User: The target is an Apple domain of bovine plasma kallikrein, and the binder is a nanobody.

Target: CHRSIYKGIDMRGVNFNASKVRSAKECQERCTNNIHCQFFTYATKTFFSAEYRNTCLLKRSPQGTPTRIKVLSDVESGFSLKAC

Starting design: QVQLVETGGGLVQPGGSLRLSCTASGFKLNEYITRWVRQAPGKGLEWLSGIFEVLGLITYADSVKGRFTISRDNAKNTLYLQMNSLQPDDTAVYFCAAEEVLEIGGRVQSSGKYYWGQGTQVTVSS

Modelled complex:
């Protein structure tokens, strides 16, 4: 299993949930507790657009892994811990 | 030549539906933060919904959540707002807006350029 949270990385997939949380760790907990979530991207409090700061994006894909990895400032991404 | 043109407004009875369209020319909508905004008579601007392609994020104001749906057709370069369960207080001029976003080497920032359409009138009354 992949416990790490990767800074500066957007893991692309199908976004099916967006919510405000205070940290990437909290976003990972939400992903782990959601039966559909396979990975997540969290926009941090330093994200350039205030509207999207502190946003937890829960994601899935047909393959169960990100469809693309993108370098993006002020986001953090990781995987669900369900398989841990 | 950059342009946003809204269409689809009109008169509708309470409980009715309308679909607004906003077609962009001179730029690709999927490279922008795109939004619907309305202004009711005598009121300020109210932000309704937006698509932020950089994050693939769609947001809604609480006042329209569950009733309105934003979508985009990239092939037609058109932003849509499906409005259901319309009530008289939804009466307003509806604008689409696009905020240019620069993404260079993983850095994302606003260019400071914002484009607005001319607006389309939606009137909800018996």
């Amino acid at each position: 299993c992949h416990r790490s949270i990767y800074k500066g990385i957007d893991m692309r997939g199908v976004n099916f949930n967006a919510s405000k949380v205070r940290s990437a760790k909290e976003c990972q907990e939400r992903c782990t507790n959601n039966i559909h979530c396979q990975f997540f991207t969290y926009a941090t409090k330093t994200f350039f657009s205030a509207e999207y700061r502190n946003t937890c994006l829960l994601k899935r894909s047909p393959q169960g892994t990100p469809t693309r990895i993108k370098v993006l400032s002020d986001v953090e991404s990781g995987f669900s811990l369900k398989a841990c | 030549q950059v342009q946003l043109v809204e269409t689809g407004g009109g008169l509708v009875q309470p409980g009715g539906s309308l679909r607004l369209s906003c077609t962009a020319s001179g730029f690709k909508l999927n490279e922008y933060i795109t939004r619907w905004v309305r202004q009711a008579p005598g009121k300020g601007l109210e932000w309704l919904s937006g698509i932020f392609e950089v994050l693939g994020l769609i947001t809604y104001a609480d006042s329209v959540k569950g009733r309105f749906t934003i979508s985009r057709d990239n092939a037609k370069n058109t932003l849509y707002l499906q409005m259901n369960s319309l009530q008289p207080d939804d009466t307003a001029v509806y604008f689409c807006a696009a905020e240019e976003v620069l993404e260079i080497g993983g850095r994302v920032q606003s260019s400071g350029k914002y484009y607005w359409g001319q607006g389309t009138q939606v009137t909800v009354s018996s």

How does the nanobody sit?

Advisor: Its CDR2 loop lies against target Phe47, Phe48 and Tyr52, with backbone hydrogen bonds to target Arg12 and Asn15. CDR3 covers target Phe48 and Leu72 and hydrogen-bonds to Ser73. Binder Arg35 and Glu103 form salt bridges with target Glu51 and Lys70, respectively. Numbering is sequential along each chain, not by antibody convention. All structures and binding changes here are computed, not measured.

User: What do L57F and V108M do?

Advisor: Binder Leu57 touches target Tyr52, Thr55 and Leu57, while binder Val108 touches target Phe48 and Leu72. The pair is predicted to be neutral, so the start remains the baseline. The new ring trades target Thr55 for Ala43 and Phe47, and methionine keeps valine's partners, suggesting room for larger hydrophobic groups.

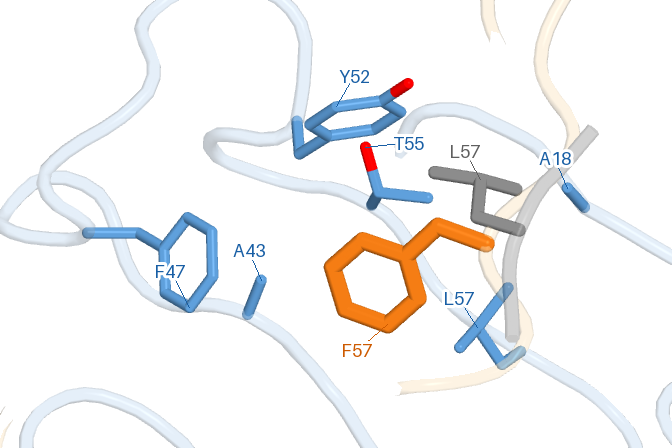
L57F, with the old side chain gray, the new one orange and target residues, including Ala43, Phe47 and Tyr52, blue. Dashes in these pictures mark polar contacts in a single prediction; the description keeps to bonds found in a majority of the models.

User: What about T34V, V54T, V108L and Q109Y?

Advisor: Binder Thr34 has no steady contact, Val54 meets target Arg12 and Leu72, and binder Val108 rests on target Phe48, which binder Gln109 grazes. The design scores level with the baseline and is set aside. Threonine keeps the backbone bond to target Arg12 but loses Leu72, while leucine adds target Phe47, so the effects may cancel.

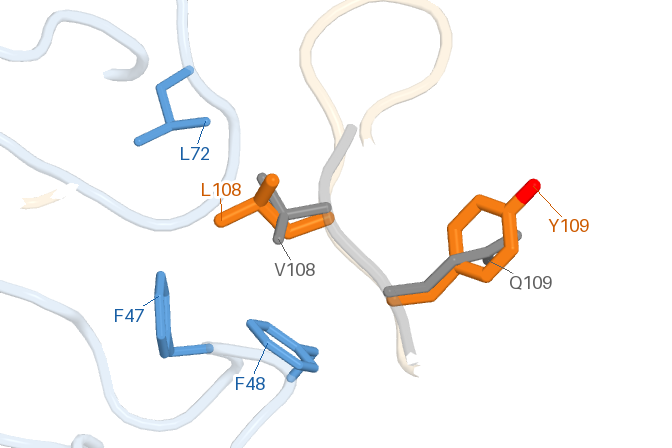
V108L and Q109Y beside target Phe47, Phe48 and Leu72.

User: And R107L?

Advisor: Binder Arg107 only brushes target Ser73. Predicted affinity decreases, and the mutation is dropped. No reliable pose emerges, and so faint an original contact does not explain the loss.

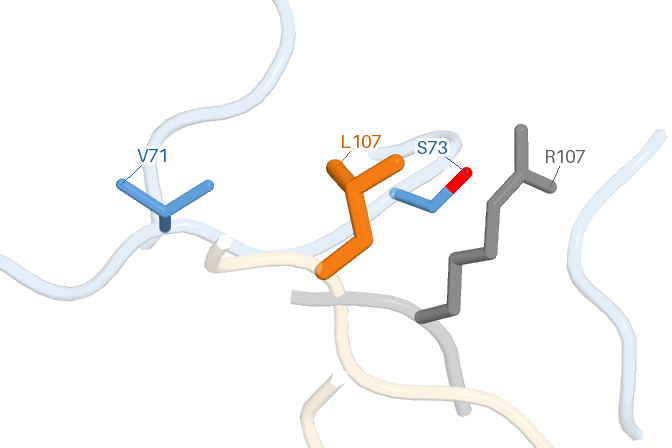
R107L near target Val71 and Ser73.

User: How does Q109Y fare alone?

Advisor: Binder Gln109 sits at the edge of target Phe48. The mutation is predicted to be deleterious, so glutamine stays. The binder cannot be placed confidently. Since tyrosine is tolerated in the earlier combination, its effect probably depends on the accompanying mutations.

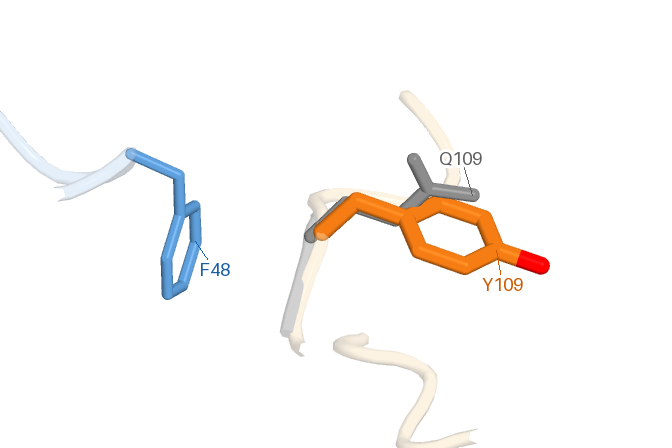
Q109Y next to target Phe48.

User: What happens with E31H and T34L?

Advisor: Neither CDR1 residue touches the target steadily. The design is more likely to bind, by the model, and becomes the baseline. The new residues make no steady contact either, but binder Ile33 between them now meets target Phe48. They may reposition the loop, though neither can be credited alone.

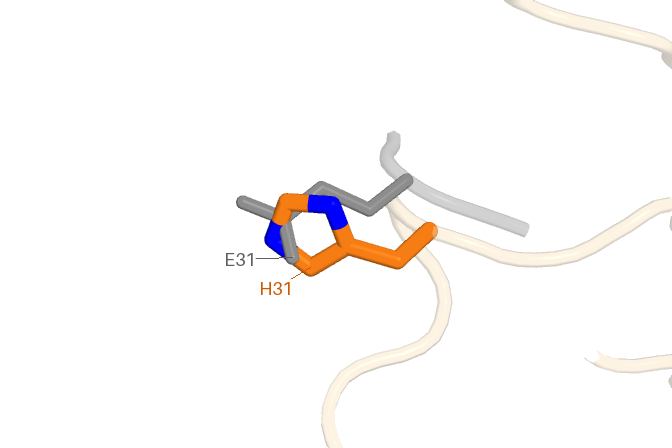
E31H, with no target residue close enough to draw.

User: What about R35K with L57I?

Advisor: Binder Arg35 pairs with target Glu51, and binder Leu57 lies on target Tyr52 and Leu57. The design ranks slightly lower and is not kept. Lysine hardly reaches target Glu51, which binder Trp47 now contacts, while isoleucine keeps both partners and adds target Ala18. The lost salt bridge is a possible cause.

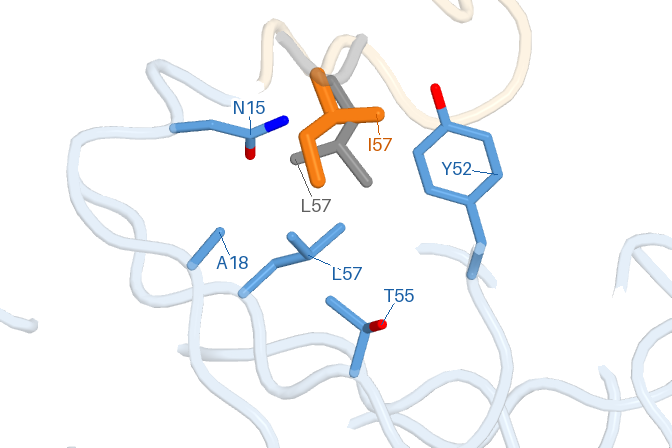
L57I among target Ala18, Tyr52 and Leu57.

User: And R35K, F52L, L55R and R107K together?

Advisor: Binder Arg35 pairs with target Glu51, and binder Arg107 skims target Ser73. Binder Phe52 and Leu55 both press on target Phe47 and Tyr52. Predicted affinity decreases sharply, leaving the baseline unchanged. There is no dependable pose. A charge at binder position 55 may suit that aromatic patch poorly, but its effect is not isolated.

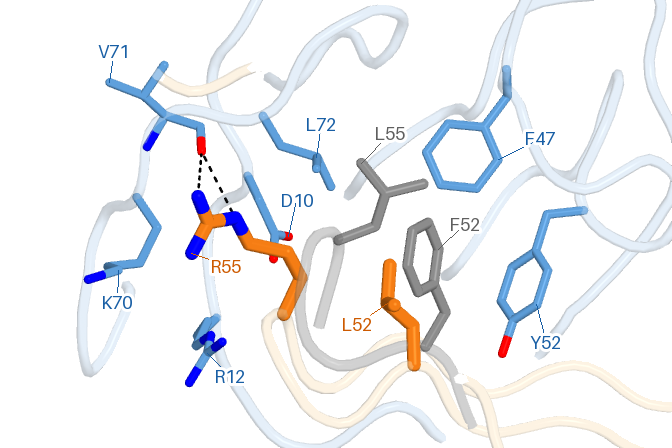
L55R and F52L, with the old binder laid onto the new pose, near target Arg12, Phe47, Tyr52 and Leu72.

User: What do V101I and V108L change?

Advisor: Both binder valines touch target Phe48, and the second also reaches Leu72. Predicted affinity is about the same, so neither mutation is adopted here. Those contacts persist and leucine adds target Phe47, but binder Val54 and Ser110 lose some packing, perhaps offsetting the gain.

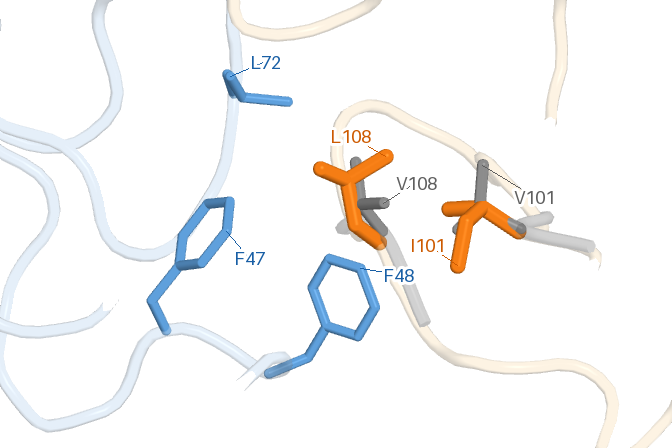
V108L and V101I against target Phe47, Phe48 and Leu72.

User: How about R35D and Q109V?

Advisor: Binder Arg35 bridges to target Glu51, and binder Gln109 lightly touches target Phe48. The design scores far below the baseline and is discarded. Its pose is uncertain. Aspartate would put a negative charge near target Glu51, so repulsion is plausible, although the valine may contribute.

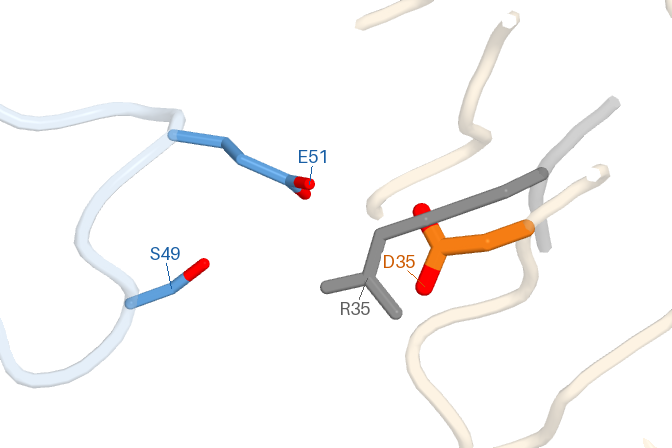
R35D near target Ser49 and Glu51.

User: And Q109I?

Advisor: Binder Gln109 has just its glancing contact with target Phe48. The mutation is predicted to be slightly deleterious and is left out. Isoleucine gets no better hold, and neighbouring Val108 loses target Leu72, hinting at a small loop shift.

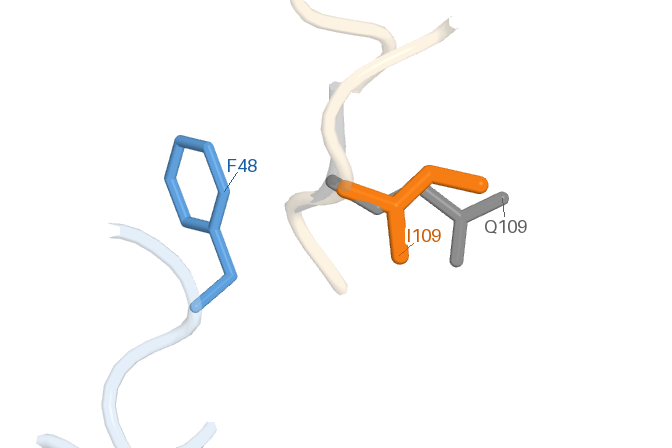
Q109I beside target Phe48.

User: What does S111T do?

Advisor: Binder Ser111, in CDR3, has no steady target contact. Predicted affinity increases, making this the baseline. Threonine also stays off the target, but CDR2 gains packing on target Ser49 and Phe48, and binder Glu53 forms a salt bridge with target Arg12. Losses include the binder's Arg35 salt bridge and its Val108 contact with target Leu72. The effect seems indirect, perhaps a change in how the nanobody settles.

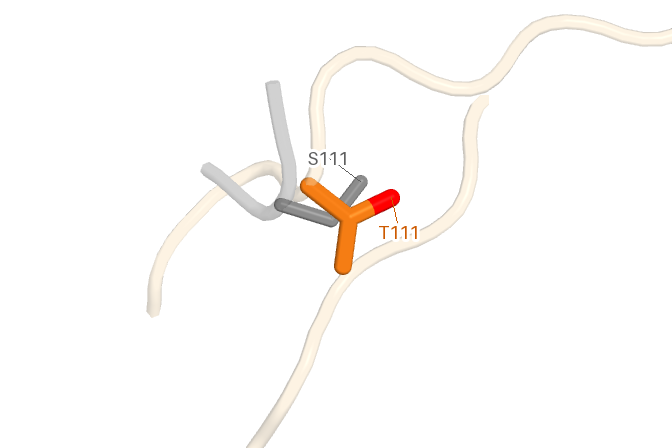
S111T, with no target residue within drawing range.

User: What about V54P and V108L?

Advisor: Binder Val54 hydrogen-bonds to target Arg12 and touches Phe47, Phe48 and Leu72; binder Val108 touches target Phe48. The design ranks lower, so the baseline holds. Proline keeps the hydrogen bond but loses the packing, and binder Phe52 loses most of its own, although the Arg35 bridge returns. Since V108L appears in neutral designs, proline distorting CDR2 is the likelier cause.

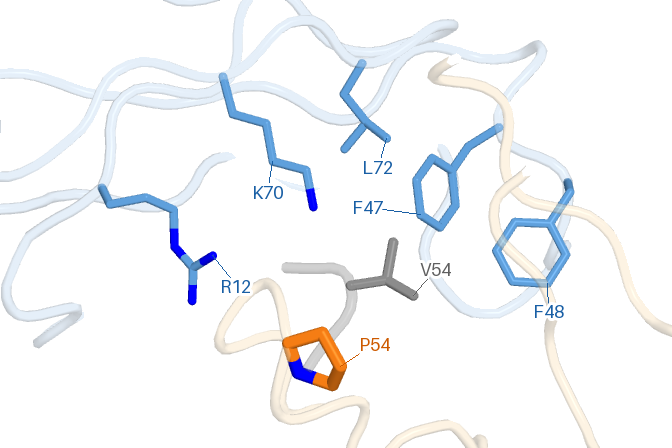
V54P among target Arg12, Phe47, Phe48 and Leu72.

User: How does F52L fare alone?

Advisor: Binder Phe52 contacts target Phe47, Phe48, Ser49 and Tyr52. The mutation is predicted to be neutral, and phenylalanine stays. Leucine retains target Phe47 and Tyr52. Binder Glu53 lets go of target Arg12, but binder Arg35 regains its salt bridge, which may compensate.

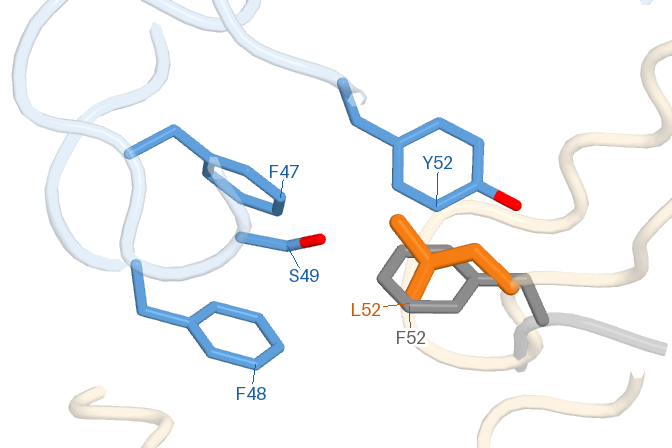
F52L facing target Phe47, Phe48, Ser49 and Tyr52.

User: And Y32H, V101I, L102R and Q109I?

Advisor: Binder Tyr32 and Leu102 lack steady contacts, while Val101 rests on target Phe48 and binder Gln109 grazes it. The design scores slightly above the baseline and replaces it, carrying all four mutations forward. Their contacts are essentially unchanged and do not explain the gain. Q109I alone ranks slightly lower on an earlier baseline, so it may just be a passenger.

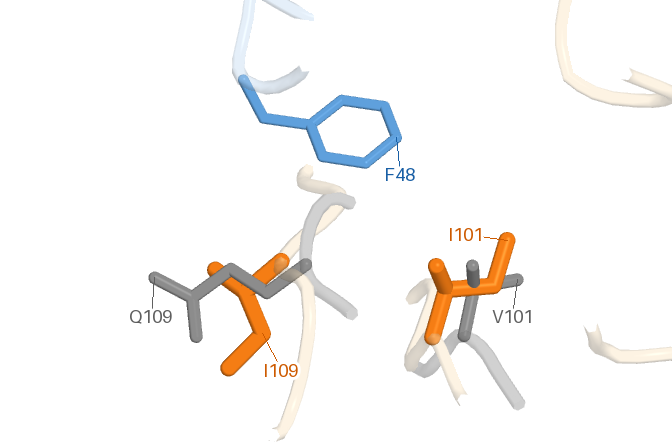
V101I and Q109I beside target Phe48.

User: What happens with F52L, E53Q, L57V and I58A?

Advisor: Binder Phe52 sits on the aromatic patch, and Glu53 has a backbone hydrogen bond to target Arg12. Binder Leu57 touches target Asn15, Tyr52 and Leu57; binder Ile58 has no steady partner. The design is less likely to bind, by the model, and is dropped. Leucine loses target Ser49, glutamine only skims Arg12, and valine loses Asn15. Several small losses across CDR2 may add up.

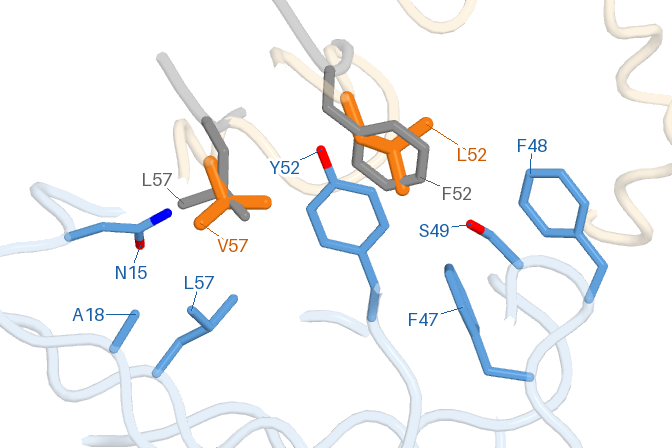
F52L and L57V near target Asn15, Phe47, Ser49 and Tyr52.

User: What about G56E?

Advisor: Binder Gly56 hydrogen-bonds through its backbone to target Asn15. The design ranks about level, so glycine remains. Glutamate keeps that bond and adds a salt bridge to target Arg12, but binder Glu53 and Val54 each lose a backbone hydrogen bond, possibly cancelling the benefit.

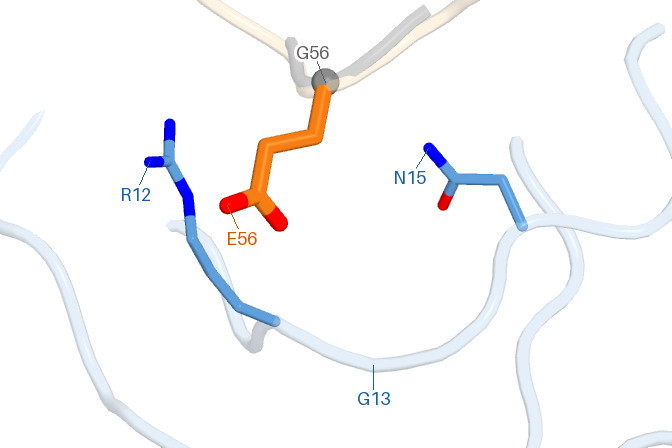
G56E beside target Arg12, Gly13 and Asn15.

User: And F52N?

Advisor: Binder Phe52 lies against target Phe47, Phe48, Ser49 and Tyr52. Predicted affinity decreases, and the baseline stands. Asparagine keeps only target Tyr52, and neighbouring CDR2 residues lose contacts too. Given that leucine is tolerated, this position probably needs hydrophobic bulk more than a ring.

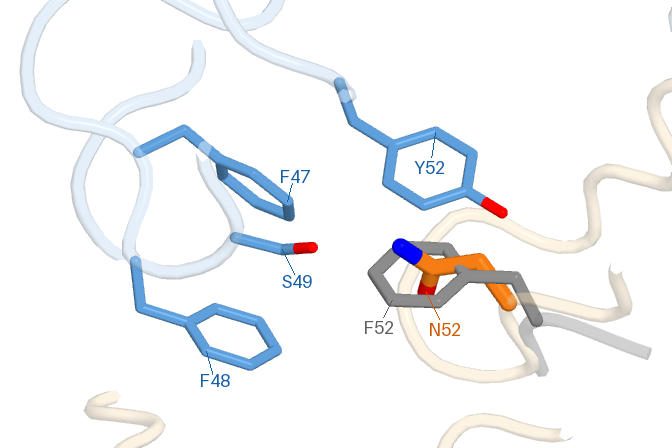
F52N facing target Phe47, Phe48, Ser49 and Tyr52.

User: Which design is best overall?

Advisor: The one carrying E31H, Y32H, T34L, V101I, L102R, Q109I and S111T. It ranks far higher than the start, with moderate confidence in its predicted interface.

Final design: QVQLVETGGGLVQPGGSLRLSCTASGFKLNHHILRWVRQAPGKGLEWLSGIFEVLGLITYADSVKGRFTISRDNAKNTLYLQMNSLQPDDTAVYFCAAEEIREIGGRVISTGKYYWGQGTQVTVSS

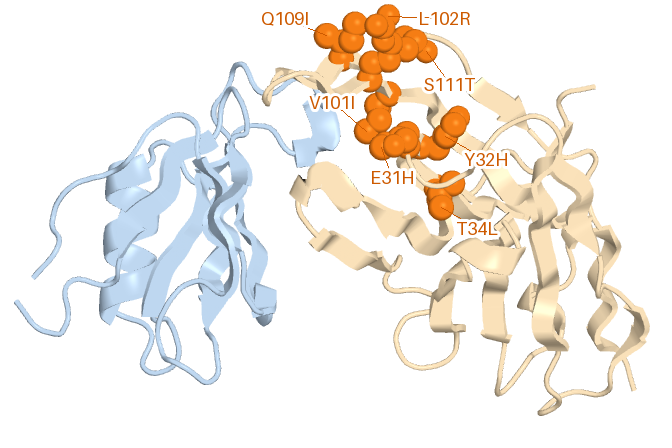
The final complex, with the target pale blue, the binder pale orange and side chains that differ from the start as orange spheres.

User: What does this target want from a binder?

Advisor: The predictions favor hydrophobic cover for target Phe47, Phe48, Tyr52 and Leu72. Binder Phe52, Val54, Leu55 and Leu57 supply most of it, while Ile33, Ile101 and Val108 gather around target Phe48. Leucine is tolerated at binder position 52, and extra bulk at 57 or 108 brings no evident gain. Polar contacts frame the patch: the CDR2 backbone bonds to target Arg12, Asn15 and Lys70, binder Gly106 bonds to target Ser73, and acidic binder Glu103 pairs with target Lys70.

The clearest predicted gains come from residues without steady contacts, E31H with T34L, and S111T, which may help position the loops. The predictions disfavor asparagine at binder position 52, leucine at 107 and tyrosine alone at 109. On evidence from combined mutations only, they also disfavor proline at 54, arginine at 55 and aspartate at 35, although the salt bridge from binder Arg35 appears dispensable.